Mutational analysis of a minibinder directed at XOO0428

The target was the YcgL domain-containing protein XOO0428 from Xanthomonas oryzae pv. oryzae.

Target sequence: MHAYVYKSQRKQDTFVYLATRDDFSGLPAEVQAQLAPFSFVLEVALTPERRLAQADVATVREALGKHGFYLQLPKTRVLAGECDYD

Starting minibinder sequence: SGELITISQLIDALIFMFNLYIKEFLSKKKRAKAERELNRKLNKMAKKLPGKLISMSKVKGLVKKVQAAEGDPEKQVKLIMKFIDDVIRENQ

Backbone model:
Amino acid sequence: MHAYVYKSQRKQDTFVYLATRDDFSGLPAEVQAQLAPFSFVLEVALTPERRLAQADVATVREALGKHGFYLQLPKTRVLAGECDYD
Amino acid sequence: SGELITISQLIDALIFMFNLYIKEFLSKKKRAKAERELNRKLNKMAKKLPGKLISMSKVKGLVKKVQAAEGDPEKQVKLIMKFIDDVIRENQ
């Protein structure tokens, strides 16, 4: 299984993985309105055995199979009372 | 050569590749060092090569090399850094 990764031009650090290159039809219209336009980033091989540093392959494969897309939002960093300096 | 991409698109692909395949497999100290060096080289590439187009096939070649080095994040970092150096050298 391969995923085709796109970056949102509207929302920082936001990516959409698609099962089919350039096929955004599975993405809800409301989500497309918030995130479009998109630019292609790269193709990723998602074999079940692959270990990825920033994604759970099983989760991504499930979303692609079920919905045709996987939405990756930026991580929220929460520092306990010391977010600026330590 | 097929699809062509801009330097801005190449930068996005390289950052995504580092985050996806490498970043969280590096120790905290080595991650910080790699991020600083990556940012320095990406800034250099952007300054030296404005308006250049790069073949996506070169990026696909790099992805294959990074995937083949799975389990060796320091080697994966070196592959990305060398790729950037080669792009700068070959397109000046």

All structures and binding outcomes described here were predicted computationally, and none was measured.

1. Given Y21V, binding was expected to be greatly diminished, and the starting design remained the incumbent. Tyr21, in helix 1 of the binder, had packed against target Leu52. The valine variant could not be placed on the target with confidence, so its contacts were unknown. Valine is short, β-branched and a poor helix former, and it may have failed to fill the space occupied by the ring.

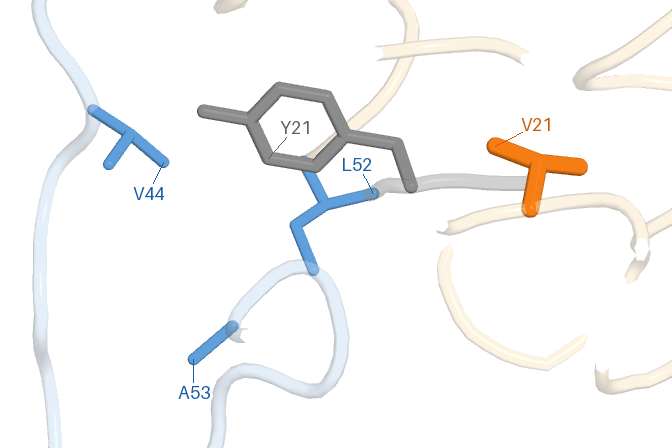
Y21V with target Val44, Leu52 and Ala53, showing the old side chain in gray, the new one in orange and target residues in blue. Only one of the repeated predictions is pictured each time, with dashes for its possible hydrogen bonds; only those that persist from model to model count as bonds in the text.

2. Predicted binding to the target, given F25W, stayed about level, and the incumbent was kept. Binder Phe25, in the loop after helix 1, rested against target Arg51, Leu52 and Ala53, and tryptophan met the same residues. The site apparently had room for a larger aromatic ring but offered it no new partner.

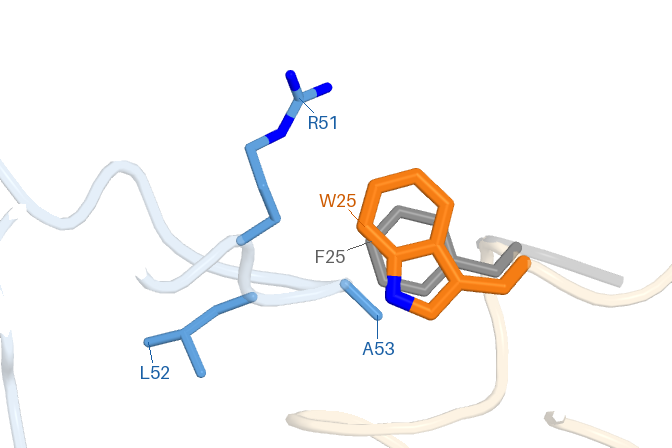
F25W with target Arg51, Leu52 and Ala53.

3. The Q67E design was annotated as probably a far better binder, and it became the incumbent. Gln67, in binder helix 3, had packed against target Arg50. Glutamate preserved that packing while adding a salt bridge to Arg50 and a hydrogen bond to the backbone of target Ala45. Because the two side chains are nearly the same size, the gain most likely came from placing a negative charge beside the positive guanidinium group.

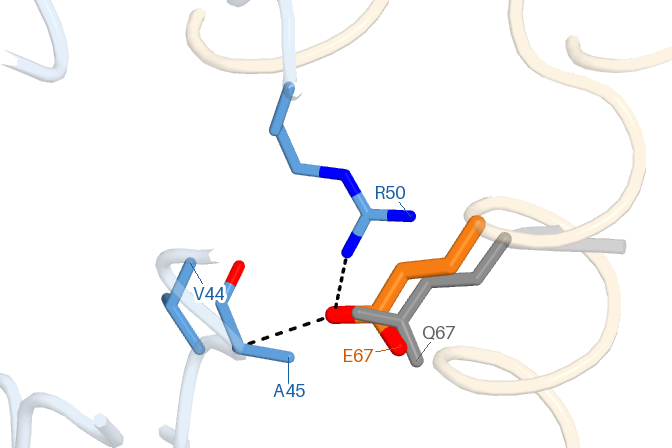
Q67E with target Val44, Ala45 and Arg50.

4. Binding was evaluated for E70L, which was predicted to hurt it, and the mutation was discarded. Glu70, in a binder loop, had formed a salt bridge with target Arg50 and a hydrogen bond to the backbone of target Arg51. Leucine, whose side chain can do neither, only grazed Arg51, and binder Asp12 also lost its packing against target Lys7. The result suggested that acidic partners suited Arg50 even with Glu67 already in place.

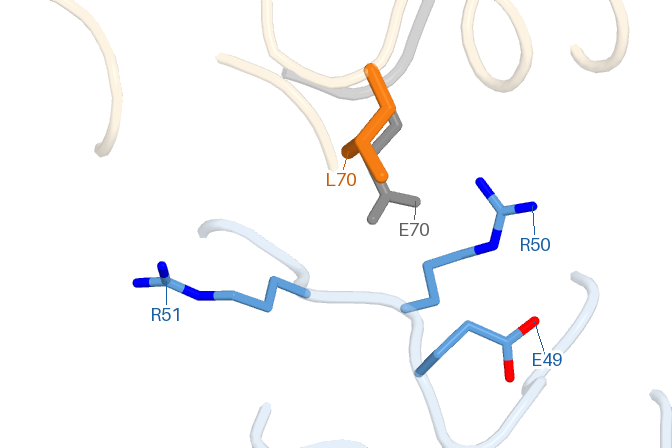
E70L with target Glu49, Arg50 and Arg51.

5. With R89K, the expected binding was essentially unaltered, and the incumbent stood. Position 89 lay in binder helix 4, where neither arginine nor lysine made any lasting contact with the target. Exchanging one long, positively charged side chain for another away from the interface presumably changed little that the target could sense.

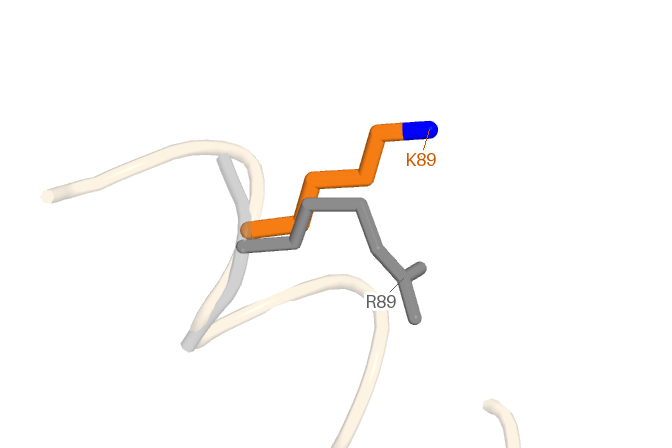
R89K, with no target residue near enough to be drawn.

6. Modelled binding, given I22A, held roughly steady, and the mutation was not carried forward. Ile22, at the end of binder helix 1, only brushed target Ala53, as did the alanine that replaced it. Most of this side chain therefore seemed dispensable for the interface, although it sat directly beside the sensitive Tyr21. Consecutive residues in a helix point in different directions and can have very different roles.

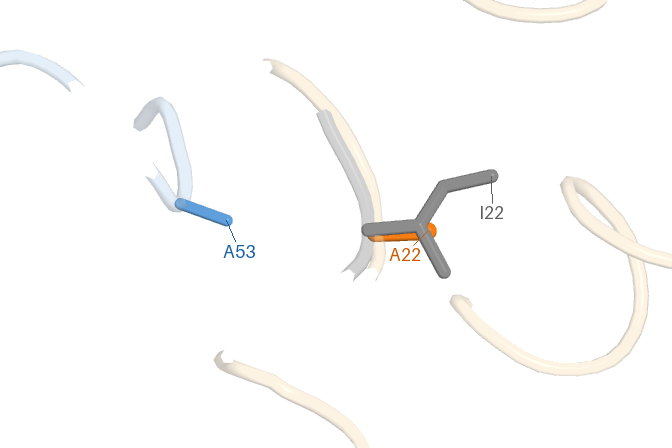
I22A with target Ala53.

7. R31S was classed as probably a neutral change for binding, leaving the incumbent in place. Neither arginine nor serine at this position in binder helix 2 engaged the target consistently. Elsewhere, binder Val63 came to pack against target Leu42, but that added contact brought no evident predicted benefit.

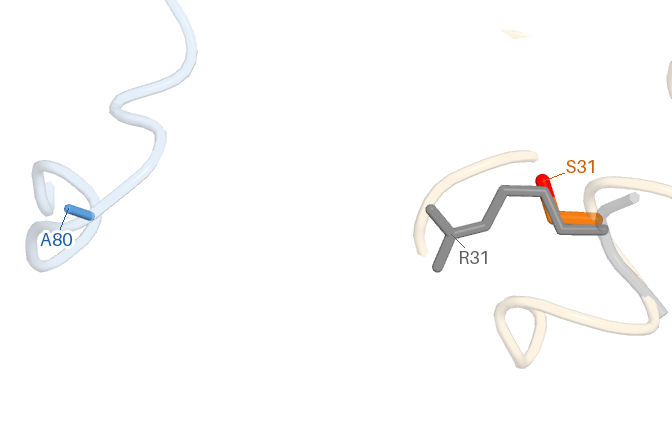
R31S with target Ala80.

8. On evaluation, Y21W hurt predicted binding severely and was rejected. Whereas binder Tyr21 had packed against target Leu52, tryptophan lay against target Val44 and Arg50, and the backbone hydrogen bond between binder Leu20 and target Gln54 disappeared. The bulkier indole may have been unable to sit where the phenol ring had, disturbing its neighbour as it moved. Since both a smaller and a larger replacement fared badly, position 21 appeared to need a particular shape, which hydrophobic character alone did not supply.

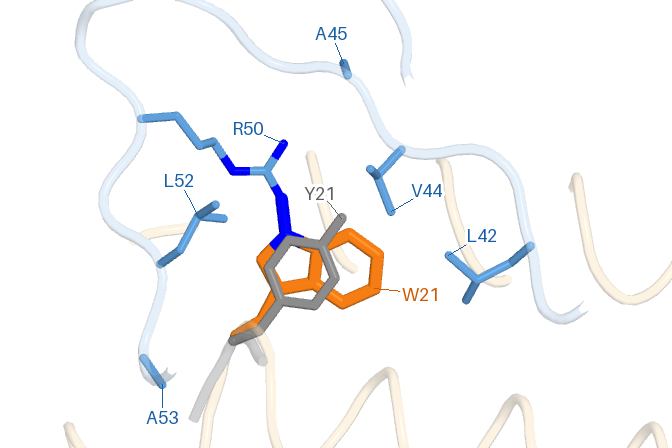
Y21W with target Leu42, Val44, Ala45, Arg50, Leu52 and Ala53.

9. Given V63Q, binding was expected to be much the same, and the incumbent was retained. Val63, in binder helix 3, had made only glancing contact with target Leu42 and Glu43. The longer glutamine packed against Leu42 and hydrogen-bonded to the Glu43 backbone. In addition, binder Ala13 shifted from target Val41 to Leu42, binder Met56 gained contact with Leu42, and binder Glu67 lost its hydrogen bond to target Ala45. These gains and losses may have cancelled, which would explain why a better-connected side chain did not improve the design as a whole.

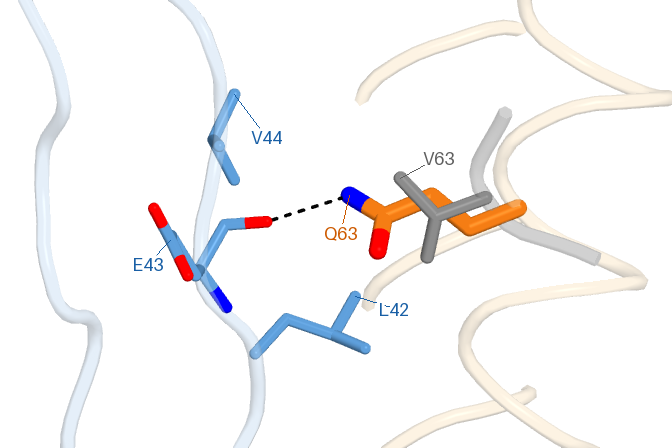
V63Q with target Leu42, Glu43 and Val44.

10. Computed binding to the target, given L20D, dropped sharply, and the mutation was set aside. Leu20, in binder helix 1, had packed against target Val44 and Leu52 while its backbone hydrogen-bonded to the backbones of target Ala53 and Gln54. Aspartate kept only the bond to Ala53, and binder Phe16 also lost contact with target Tyr17. A short, charged side chain is costly to remove from water and probably could not replace leucine against this nonpolar surface.

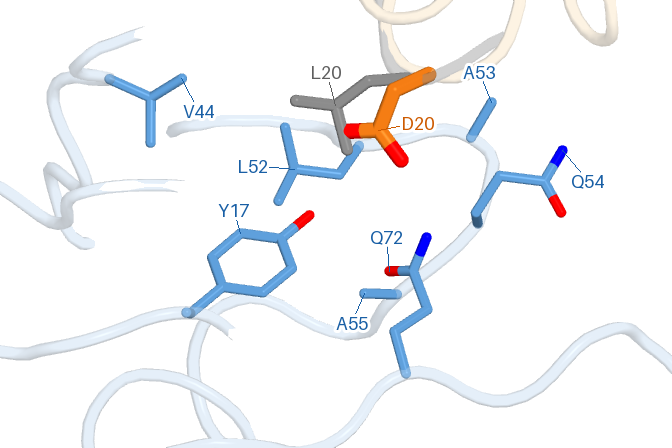
L20D with target Tyr17, Val44, Leu52, Ala53, Gln54, Ala55 and Gln72.

11. The prediction marked F16M as probably a far worse binder, so the incumbent was unchanged. Phe16, in binder helix 1, had lain against a patch formed by target Val5, Phe15, Tyr17, Val41 and Leu42, all in strands. Methionine still reached Phe15, Val41 and Leu42 but gave up Val5 and Tyr17, and the backbone bond from binder Leu20 to target Gln54 was again lost. The broad, rigid ring seemed to span the patch in a way that a slender, flexible chain could not.

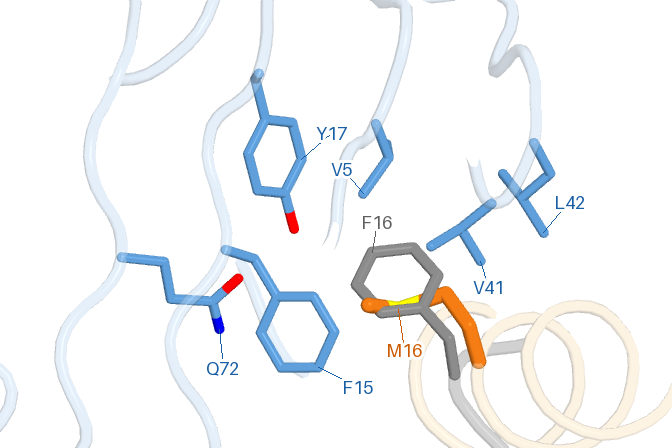
F16M with target Val5, Phe15, Tyr17, Val41, Leu42 and Gln72.

12. Binding was computed for N39D, which neither helped nor hurt appreciably and was not adopted. Position 39, in binder helix 2, had no persistent target contact as either asparagine or aspartate. Like Q67E, this mutation turned an amide into a carboxylate, but here the charge gained no partner on the target. The contrast suggested that the earlier benefit arose from local pairing, with the binder's overall charge mattering little.

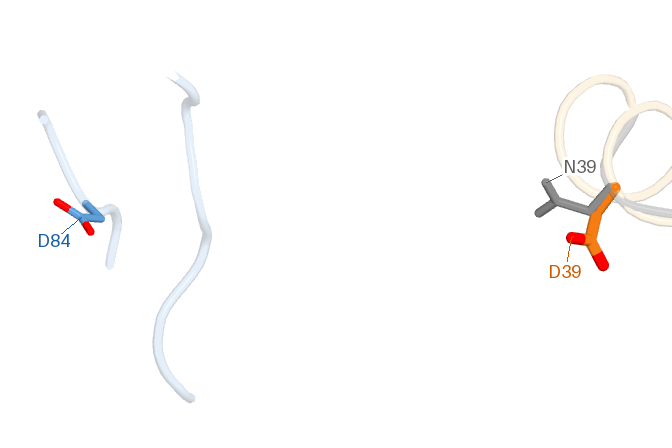
N39D with target Asp84.

13. Given K23G, binding was expected to be improved, and this design, which also carried Q67E, became the incumbent. Lys23, in the loop just after binder helix 1, had only skimmed target Ala53, and glycine did the same, while binder Glu24 ceased to pack against Ala53. The contacts did not explain the gain. One possibility was that glycine, which can adopt backbone angles unfavourable to other residues, eased the turn out of the helix.

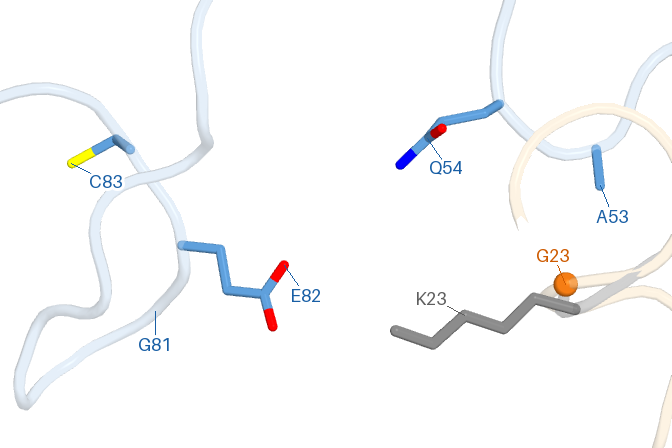
K23G with target Ala53, Gln54, Gly81, Glu82 and Cys83.

14. Predicted binding, given L20M, fell steeply, and leucine was kept. Methionine at this helix 1 position preserved the packing against target Leu52 and the backbone bond to target Ala53. It lost target Val44, however, and lay against target Gln54 and Ala55 without making the backbone bond to Gln54. Because an uncharged, nonpolar replacement also fared badly, charge was unlikely to be the whole explanation for L20D. Both results pointed to leucine's branched shape, which may have fitted between Val44 and Leu52 while holding the backbone in position for hydrogen bonding.

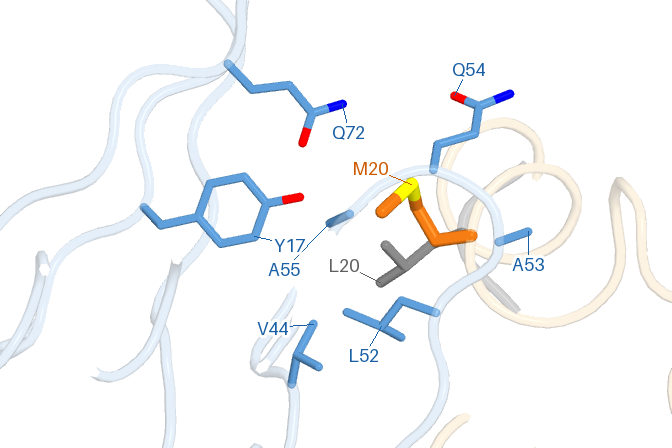
L20M with target Tyr17, Val44, Leu52, Ala53, Gln54, Ala55 and Gln72.

15. D12E was annotated as probably neutral for binding, and the incumbent stayed. In the incumbent, Asp12 of binder helix 1 packed against target Lys7, though without the salt bridge seen in the starting design. Glutamate made the same contact. The flexible lysine could presumably accommodate either length of acidic side chain, and whether the charge itself mattered was not tested.

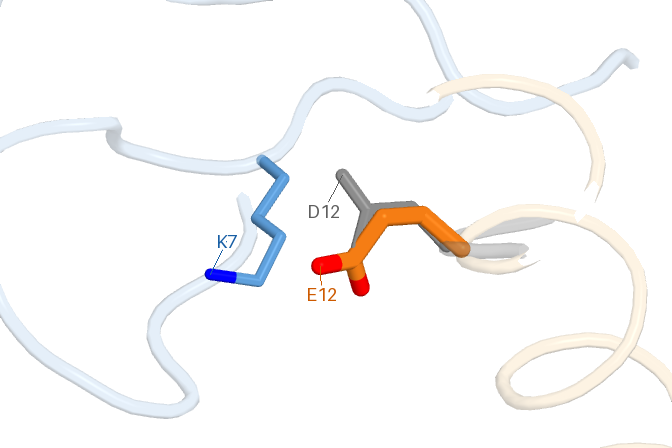
D12E with target Lys7.

16. When N19H was evaluated, it neither helped nor hurt modelled binding to any clear degree, and it was not taken up. Asn19, in binder helix 1, had packed against target Gln54 at the start, but in the incumbent it made only marginal contact with Ala53 and Gln54. Histidine was equally peripheral, which probably explained why its larger ring was tolerated without benefit.

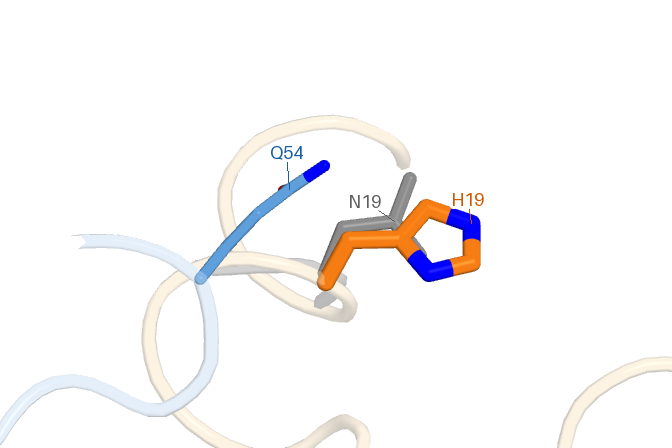
N19H with target Gln54.

The best design overall was Q67E/K23G. It was predicted to bind far better than the starting design, and its interface was modelled with confidence.

Final minibinder sequence: SGELITISQLIDALIFMFNLYIGEFLSKKKRAKAERELNRKLNKMAKKLPGKLISMSKVKGLVKKVEAAEGDPEKQVKLIMKFIDDVIRENQ

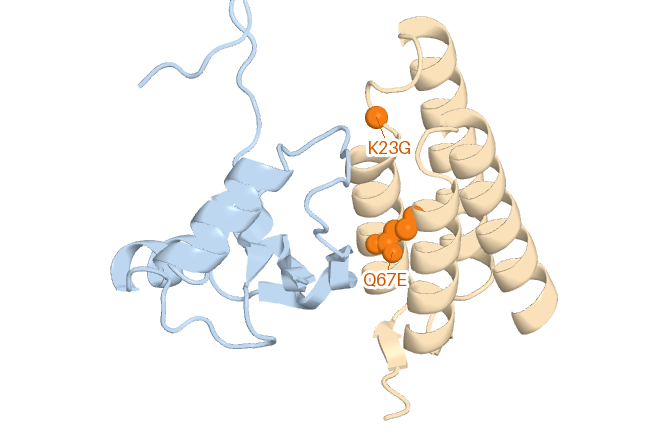
The whole final complex, with the target in pale blue, the binder in pale orange and the Q67E/K23G mutations as orange spheres.

For this target, the predictions favoured a closely fitted hydrophobic core on binder helix 1. It comprised a phenyl ring at position 16 across target Val5, Phe15, Tyr17, Val41 and Leu42, a leucine at position 20 against target Val44 and Leu52, and a tyrosine at position 21 against Leu52. Backbone hydrogen bonds from binder Leu20 to target Ala53 and Gln54 accompanied this packing, and the bond to Gln54 was missing from every core variant that could be placed with confidence. Beside the core, the predictions favoured glutamates at binder positions 67 and 70, each pairing with target Arg50 and hydrogen-bonding to nearby target backbone. They also preferred glycine to lysine at position 23 and accepted either phenylalanine or tryptophan at position 25.

The final interface also included a salt bridge from binder Glu3 to target Arg21, and packing of binder Ala13, Met17 and Met56 against target Val41, Leu42 and Phe40, respectively, but these positions were never mutated and their importance remained unknown. The mutations tried at binder positions 12, 19, 22, 31, 39, 63 and 89 made little predicted difference. The changes that the predictions argued against were swapping an acidic partner of target Arg50 for a nonpolar residue, putting a charge at position 20, and altering the size or shape of binder Phe16, Leu20 or Tyr21, even by a seemingly conservative substitution.